The target was a polymerase beta nucleotidyltransferase domain-containing protein from the Bacteroidota/Chlorobiota group.

Target sequence: MDAILKNKIRGFFKDKPVLKAYLFGSHANGTSAQNSDIDILVELDHSQPIGLKFVRMQLELEELLNSKVDLVTARSLSKYILPEVERKKELIYER

Starting antibody Fv: VH: EVKLLESGGGLVQPGGSLKLSCAASGFTDSYYSMNWVRQAPGKGLEWIGEINNDGTVINYTPSLKDKFIISRDNAKNTLYLQMIKVRSEDTALYYCVRYKYSPRGTASWGQGTLVTVSA VL: QAVVTQESALTTSPGETVTLTCRSSTGAILAEDRLNWVQEKPDHLFTGLIGGPAFRAPGVPARFSGSLIGDKAALTITGAQTEDEAIYFCALWIDGLWVFGGGTKLTVL

This is the structural model for those sequences.
């Protein structure tokens, strides 16, 4: 993923209830095909109400990046796949 | 577009074995799991288990893990379900289902293949 | 074992709005949870309708929408049509398992 796209993601999360965001999957390891989904793991700031802001972030990211975005948390990932994701993820945003 | 087609169902005697296949196409590089789900006559849906993209992570419903083996052959884009020592209660429609690891993704379902266990 | 609970049956009429619900025994269903709504039509044909609380699959009519209502997930059909008569399942990823509800039989009279 190029630096322009990463900077868009960083700017997006600045005003969101997100503590950290990581790129994972094919876009993190440089094997992405064209039209591949963008996989983003987030740590949510649960000190604030989240609710449907999660859905809104998903949709706004897709619009911003002109690509499908898979926004996930550790809670939503399979506990059996999480160790692989943790090993290969790339930090792209931290508050 | 994800396309899934199950095959290999049929009549099998109690105590026998059977291997089901699911031909799959239209996948992206995203993280996903391939899953087997069954529906016995007049019953609801029962998740059997899953296998990840590269086949390194395989999970089963605990009560079913000694009855089934899930595998895949990525060179052939094919998912498998090996059924072991079948019983009459294993009579069902068997579906392959793709789930993404994100809430964003909807499930993609095959049309199912019927397994009938009869003496 | 986690249990997912749905209404067993609902009846509506063409043009009316109907809401189906899905509840988890383990707690509130959150927007970040893996949740799927699936439609079963005659001849055992399953179609994924909704992923997450609100993400409609491509090709699914706009009258289908997903939401969260209190602790439950909801599937709303706005302006029900006779072809919407079907069984609707919700599925939740809970503690390393996909858990299906018992399904809601929707009758459109």
């Amino acid at each position: 993923m190029d630096a322009i796209l990463k900077n868009k993601i960083r700017g997006f999360f600045k005003d969101k209830p997100v503590l950290k965001a990581y790129l994972f999957g094919s876009h993190a390891n440089g094997t992405s095909a064209q039209n591949s989904d963008i996989d983003i793991l987030v740590e949510l700031d649960h000190s604030q109400p989240i609710g449907l802001k999660f859905v809104r972030m998903q949709l706004e990211l897709e619009e911003l990046l002109n690509s499908k975005v898979d926004l996930v948390t550790a809670r939503s990932l399979s506990k059996y796949i999480l160790p692989e994701v943790e090993r290969k993820k790339e930090l792209i945003y931290e508050r | 577009e994800v396309k899934l087609l199950e095959s290999g169902g049929g009549l099998v005697q109690p105590g026998g074995s059977l291997k089901l296949s699911c031909a799959a196409s239209g996948f992206t590089d995203s993280y996903y799991s391939m899953n087997w789900v069954r529906q016995a006559p007049g019953k609801g849906l029962e998740w059997i288990g899953e296998i990840n993209n590269d086949g390194t992570v395989i999970n089963y419903t605990p009560s079913l893990k000694d009855k089934f083996i899930i595998s895949r052959d990525n060179a052939k884009n094919t998912l498998y379900l090996q059924m072991i020592k079948v019983r009459s209660e294993d009579t069902a429609l068997y579906y392959c289902v793709r789930y993404k690891y994100s809430p964003r993704g909807t499930a993609s379902w095959g049309q199912g293949t019927l397994v009938t266990v009869s003496a | 074992q986690a249990v997912v609970t749905q209404e067993s049956a609902l009846t509506t009429s063409p043009g009316e709005t109907v809401t189906l619900t899905c509840r988890s025994s383990t707690g509130a269903i959150l927007a970040e949870d893996r949740l799927n709504w699936v439609q079963e039509k005659p001849d055992h044909l399953f179609t994924g309708l909704i992923g997450g609380p609100a993400f409609r699959a491509p090709g699914v009519p706009a009258r289908f929408s997903g939401s969260l209502i209190g602790d439950k997930a909801a599937l709303t059909i706005t302006g029900a049509q006779t072809e919407d008569e079907a069984i609707y399942f919700c599925a939740l990823w809970i503690d390393g398992l996909w858990v299906f509800g018992g399904g809601t039989k929707l009758t459109v009279l």

Nothing was measured in a lab: all structures and effects on binding are a model's predictions.

## Variant 1

H:p.Tyr101Arg and L:p.Glu32Ile came together (H: and L: mark the antibody's heavy and light chains, target residues have no prefix, and numbering is sequential along each chain). In CDR-H3, H:Tyr101 had rested against Leu77, Ser78 and Ile81; in CDR-L1, L:Glu32 had met Phe54, Thr73 and Arg75.

The thing to know about this pair is that it greatly weakened the predicted interaction. The complex could not be modelled reliably, so the new contacts were unknown. Arginine may have suited the greasy Leu77 and Ile81 poorly, but either change could have been responsible.

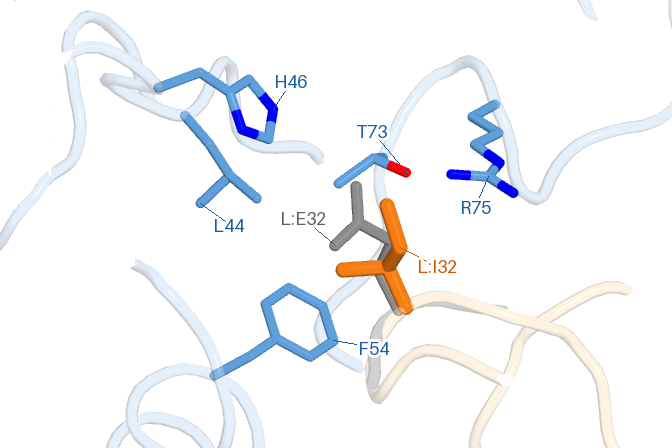
L:p.Glu32Ile near Phe54, Thr73 and Arg75, with the old side chain gray, the new one orange and target residues blue. Here and below, any dashes link polar atoms that lie close in one sampled model; the text counts only contacts that most of the models share.

## Variant 2

H:p.Ser30Asp replaced a CDR-H1 serine that only grazed Asp39. The outcome was no real change in predicted binding, and the starting design remained the parent. The aspartate found no lasting contact, which probably explains why its charge mattered so little.

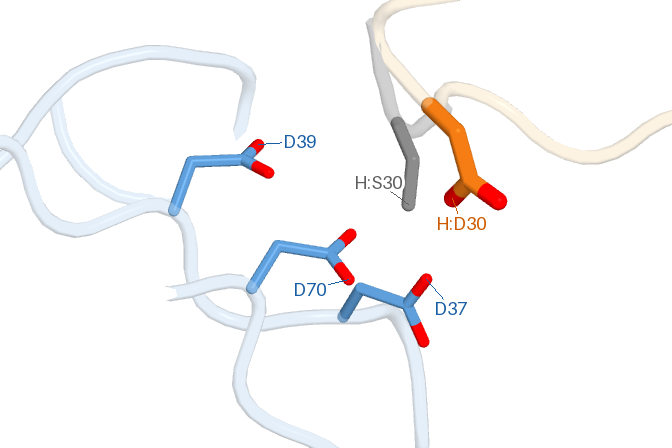
H:p.Ser30Asp with Asp37, Asp39 and Asp70.

## Variant 3

H:p.Tyr31Phe removed a hydroxyl from CDR-H1. The tyrosine had touched Phe24, Gly25, Ile81, Glu84 and Val85, hydrogen-bonding to Glu84.

Computed against the parent, the change was positive for binding and was carried forward. Phenylalanine gave up the hydrogen bond and settled against Phe24, Leu77 and Val85. Without a hydroxyl to satisfy, the ring may have fitted this hydrophobic patch more comfortably.

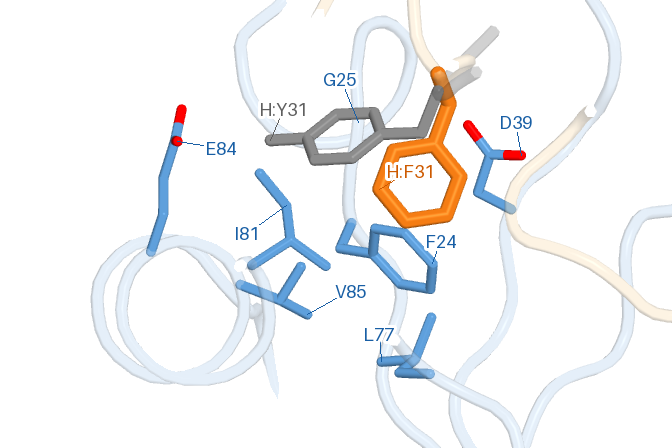
H:p.Tyr31Phe among Phe24, Leu77, Ile81, Glu84 and Val85.

## Variant 4

H:p.Asn52Tyr enlarged a CDR-H2 residue that lay against Ile81. If tested, it would be expected to fall behind the parent, which was kept. Tyrosine still reached only Ile81, while L:Glu32 lost a hydrogen bond to Thr73. The added bulk may have nudged the antibody without finding a new partner.

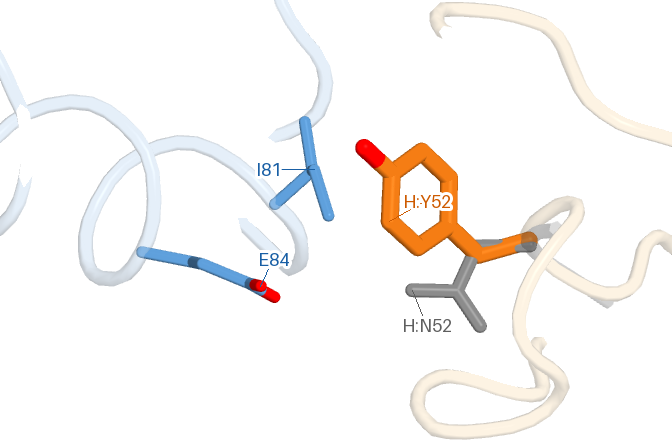
H:p.Asn52Tyr beside Ile81 and Glu84.

## Variant 5

H:p.Phe31Arg replaced the ring touching Phe24, Leu77 and Val85, and H:p.Asn59Gly removed a CDR-H2 side chain resting on Tyr80.

The pair sharply weakened the modelled interaction and was dropped. Arginine kept Phe24 and formed salt bridges with Asp39 and Asp70, but left Leu77 and Val85. Glycine hardly reached Tyr80, and L:Glu32 lost Thr73's hydrogen bond and its contact with Arg75. Charge pairing, which costs both partners their bound water, apparently could not repay the combined losses.

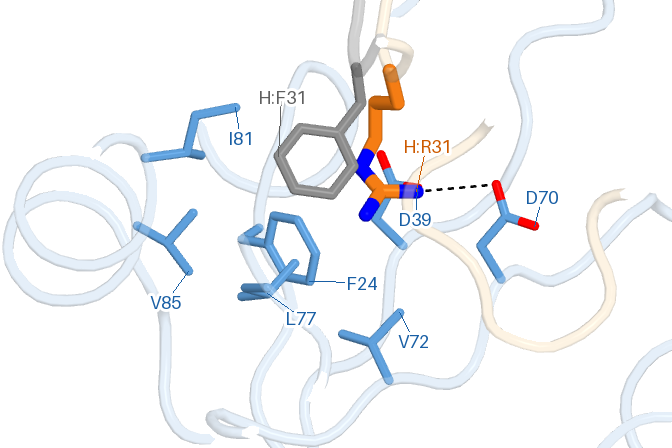
H:p.Phe31Arg with Phe24, Asp39, Asp70, Leu77 and Val85.

## Variant 6

H:p.Tyr99Ala trimmed a CDR-H3 residue that had no consistent target contact. The predicted outcome was essentially unchanged binding, so the parent stayed. Alanine made no contact either, suggesting that the ring had been dispensable.

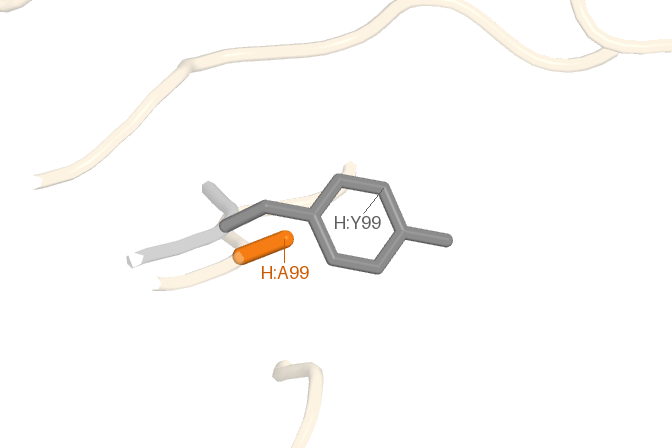
H:p.Tyr99Ala, with no target residue near enough to draw.

## Variant 7

H:p.Phe31Tyr returned the hydroxyl to the ring beside Phe24, Leu77 and Val85, while H:p.Tyr99Thr altered a position clear of the target.

Set against the parent, the computed result was negative for binding, and neither change was kept. H:Tyr31 regained its hydrogen bond to Glu84 but left Leu77, and H:Thr99 stayed out of contact. L:Glu32 again loosened its hold on Thr73 and Arg75. This agreed with variant 3's preference for phenylalanine, though threonine may have contributed.

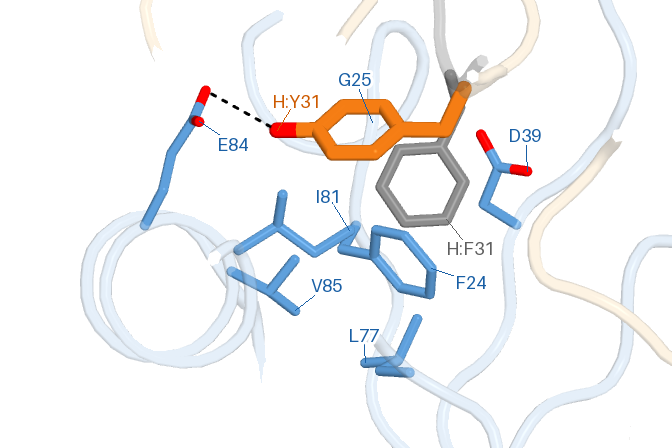
H:p.Phe31Tyr with Phe24, Gly25, Leu77, Glu84 and Val85.

## Variant 8

H:p.Ser30Asp returned alongside L:p.Ala54Val in CDR-L2. Neither old residue had a stable target contact in this parent.

In a test, the pair would be predicted to come out ahead, and it became the new parent. L:Val54 reached Val55, which neighboring L:Phe55 let go, while H:Asp30 still made no lasting contact. Branched hydrophobic side chains suit each other, so valine was the likelier contributor, but it was never tried alone.

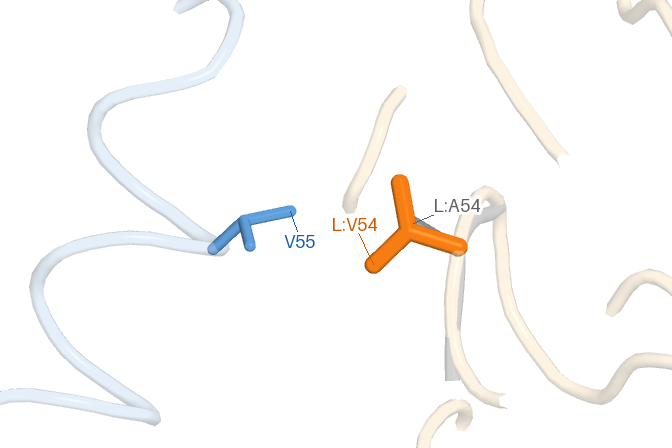
L:p.Ala54Val next to Val55.

## Variant 9

H:p.Asn53Gln in CDR-H2 joined H:p.Pro103Gly and H:p.Gly105Ser in CDR-H3. Of the old residues, only the proline had steadily touched the target, at Val72.

This trio left the predicted interaction much as it was, and the parent stood. H:Gln53 hydrogen-bonded to Glu84, H:Gly103 lost Val72, and H:Ser105 brushed Asp37 and Asp70. Leu77 exchanged H:Phe31 for H:Tyr101, and the light chain lost contacts at Phe54 and Thr73. Gains and losses may have cancelled.

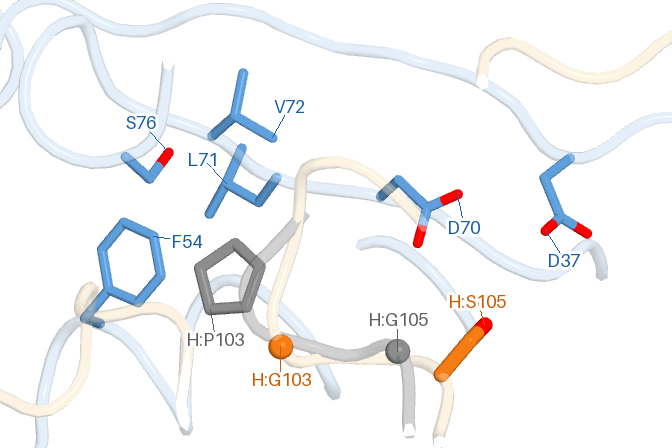
H:p.Pro103Gly and H:p.Gly105Ser near Asp37, Asp70 and Val72.

## Variant 10

H:p.Pro103Gly and H:p.Gly105Ser were next combined with H:p.Tyr99Ala. Again, only the proline had held a contact, with Val72.

The outcome was a gain in predicted binding, and all three changes were carried forward. H:Ala99 and H:Gly103 stayed off the target, but H:Ser105 hydrogen-bonded to Lys68. H:Arg104 settled against Glu62, H:Tyr101 against Leu77 and H:Phe31 against Asp39, although CDR-L1 shed some contacts.

Glycine frees a backbone that proline restrains, and removing the tyrosine may have given the loop room to reseat. Since variants 6 and 9 were flat, the benefit seemed to depend on the combination.

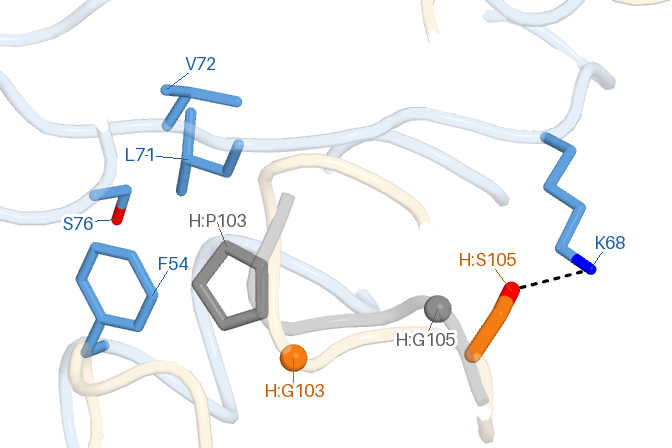
H:p.Pro103Gly and H:p.Gly105Ser near Lys68, Leu71 and Val72.

## Variant 11

H:p.Phe31Leu replaced the ring that now touched Phe24, Asp39 and Val85. The computed comparison with the parent was negative for binding, so phenylalanine stayed.

Leucine reached only Phe24 and Gly25. New hydrogen bonds from H:Asp29 to Ser36 and from H:Asp30 to Asp37's backbone did not compensate. Hydrophobicity alone seemed insufficient here; the ring's reach and flat shape probably mattered too.

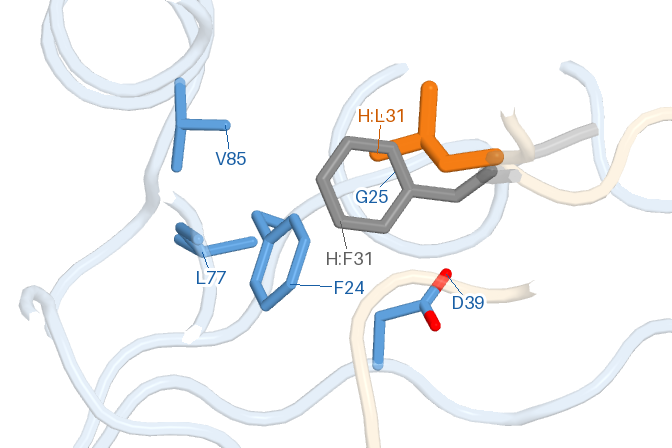
H:p.Phe31Leu with Phe24, Gly25, Asp39 and Val85.

## Variant 12

H:p.Ser105Gln, L:p.Asp33Glu and L:p.Trp93Val came together. The serine had hydrogen-bonded to Lys68, and the aspartate had paired with Arg75. The CDR-L3 tryptophan had covered Ser76, Leu77 and Ser78 and hydrogen-bonded to Arg75's backbone.

If tested, this variant would be expected to finish level with the parent, which was retained. H:Gln105 bonded to Asp37 instead, L:Glu33 kept the salt bridge, and L:Val93 lost contact. A new salt bridge from L:Asp95 to Lys79 and a restored hydrogen bond from L:Glu32 to Thr73 may have offset the missing ring.

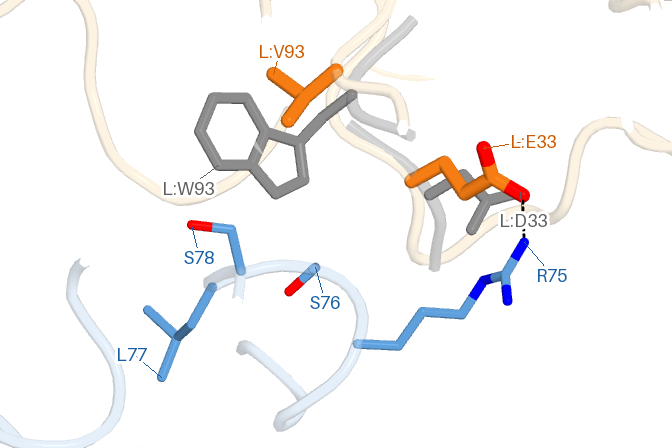
L:p.Trp93Val and L:p.Asp33Glu with Arg75, Ser76, Leu77 and Ser78.

## Variant 13

H:p.Asp29Gly removed a CDR-H1 side chain lying against the like-charged Asp37. L:p.Arg34Lys replaced a CDR-L1 arginine that touched Ser76 and hydrogen-bonded to its backbone.

Together they greatly weakened the predicted interaction and were discarded. Glycine made no lasting contact, and lysine touched Ser76 without the hydrogen bond. H:Ser105 lost its bond to Lys68, and H:Arg104 drew near that like charge. Any relief of repulsion at Asp37 was apparently outweighed, perhaps by a floppier CDR-H1 or the loss of arginine's broader hydrogen-bonding group.

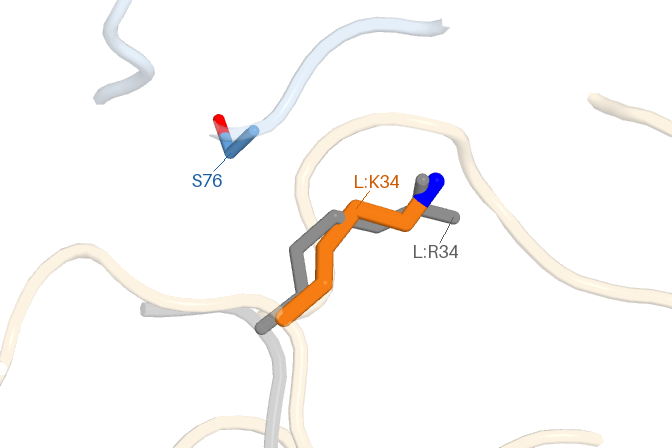
L:p.Arg34Lys beside Ser76.

## Variant 14

H:p.Asp29Val, H:p.Asn59Ile and H:p.Tyr101His altered residues touching Asp37, Tyr80 and Leu77, respectively. The outcome was a large loss of predicted binding, leaving the parent in place.

Valine lost contact, isoleucine kept Tyr80, and histidine touched Leu77 and Ile81. The antibody shifted, and H:Phe31 came away from Phe24, Asp39 and Val85. Losing that anchor plausibly explained the drop, though the shift could not be traced to one change.

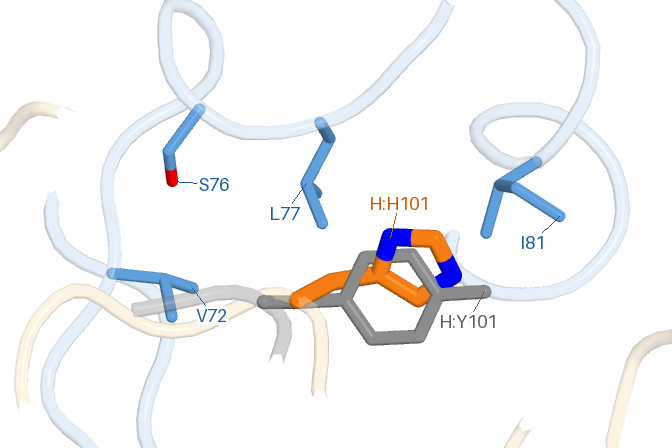
H:p.Tyr101His with Val72, Ser76, Leu77 and Ile81.

## Variant 15

H:p.Asp30Glu lengthened an aspartate that, in this parent, hydrogen-bonded to Ser26 and sat near Asp39. H:p.Tyr101Phe removed the hydroxyl from the ring against Leu77.

Computed against the parent, the pair was negative for binding and was not kept. Glutamate touched Ser26 without the hydrogen bond, while phenylalanine met Leu77 and Ile81. The longer acid may have been misaligned for Ser26, or the tyrosine's hydroxyl may have mattered in a way the contacts did not reveal.

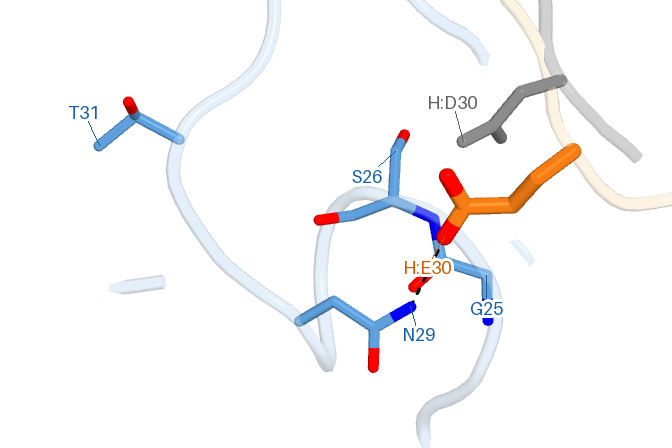
H:p.Asp30Glu near Gly25, Ser26, Asn29 and Thr31.

## Variant 16

H:p.Thr28Asn, H:p.Tyr101Ser and L:p.Leu30Ile were combined. The CDR-H1 threonine had skimmed Asn35 and Ser36, the tyrosine had rested on Leu77, and the CDR-L1 leucine had just reached Arg75.

In a test, this variant would be predicted to trail far behind, so the parent stayed. Asparagine made no lasting contact, isoleucine lay against Arg75, and serine touched Ile81 rather than Leu77. H:Asn52 lost Ile81, and H:Ser102 no longer rested against Asp70. Shrinking the ring was a plausible cause, though not an isolated one.

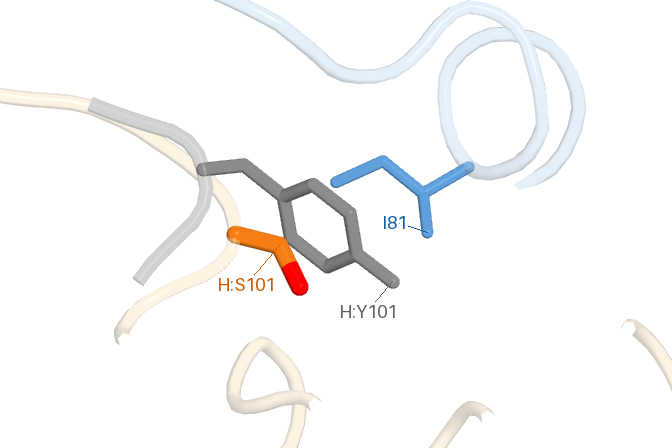
H:p.Tyr101Ser beside Ile81, with the old binder laid onto the new pose.

## Variant 17

H:p.Asp30Gln replaced the hydrogen-bond partner of Ser26, and H:p.Tyr101Leu replaced the ring against Leu77. The pair severely weakened the modelled interaction and was set aside.

Glutamine bonded to Asn29 instead, and leucine touched Phe24, Leu77 and Ile81. However, H:Arg104 no longer rested against Glu62, and H:Ser105 lost its bond to Lys68. Broader local contact may have come at the cost of how CDR-H3 sat as a whole.

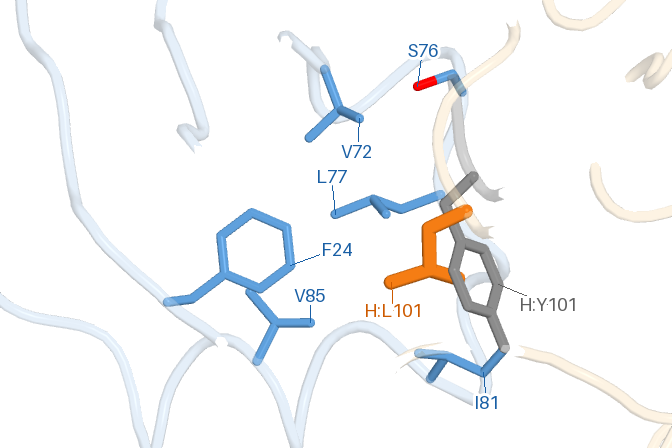
H:p.Tyr101Leu among Phe24, Leu77, Ile81 and Val85.

## What the predictions favored

Variant 10 was the best design overall, with a confidently modelled interface and far better predicted binding than the start. It carried H:p.Ser30Asp, H:p.Tyr31Phe, H:p.Tyr99Ala, H:p.Pro103Gly, H:p.Gly105Ser and L:p.Ala54Val.

Final antibody Fv: VH: EVKLLESGGGLVQPGGSLKLSCAASGFTDDFYSMNWVRQAPGKGLEWIGEINNDGTVINYTPSLKDKFIISRDNAKNTLYLQMIKVRSEDTALYYCVRAKYSGRSTASWGQGTLVTVSA VL: QAVVTQESALTTSPGETVTLTCRSSTGAILAEDRLNWVQEKPDHLFTGLIGGPVFRAPGVPARFSGSLIGDKAALTITGAQTEDEAIYFCALWIDGLWVFGGGTKLTVL

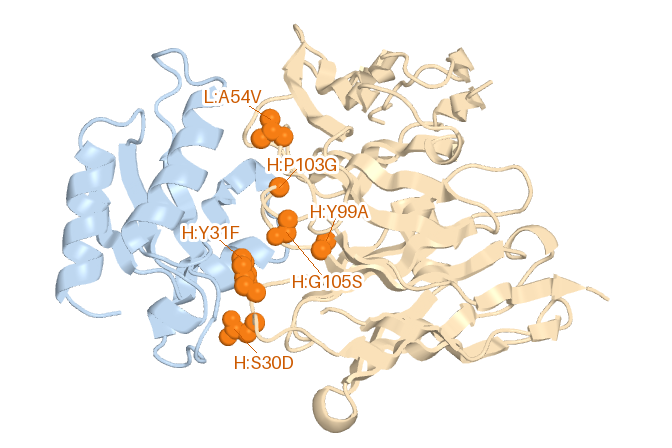
The whole final complex, with the target pale blue, the binder pale orange and side chains that differ from the start as orange spheres.

The predictions favored aromatic rings on the target's hydrophobic surface. The clearest preference was for H:Phe31 against Phe24 and Val85, over tyrosine or leucine. H:Tyr101 against Leu77 also looked worth keeping: every variant replacing it fared worse, though each carried other changes. Nonpolar L:Pro53, L:Val54 and L:Phe55 covered Val55, while H:Asn52, H:Val57 and H:Asn59 met Tyr80 and Ile81.

Around these patches, the favored design matched charges: H:Lys100 with Asp37 and Asp70, H:Arg104 with Glu62, and L:Asp33 with Arg75. Only the last was varied, and glutamate preserved its salt bridge. Short polar side chains supplied hydrogen bonds, from H:Asp30 to Ser26, H:Ser102 to Asp70 and H:Ser105 to Lys68. Small residues at H:99 and H:103 were favored in combination with that last serine.

The predictions argued against tyrosine's bulk at H:52 and, less directly, against arginine at H:31 or replacing H:Asp29, H:Asn59 or L:Arg34. They did not reliably reward a new salt bridge or hydrogen bond, especially when hydrophobic contact was lost along the way.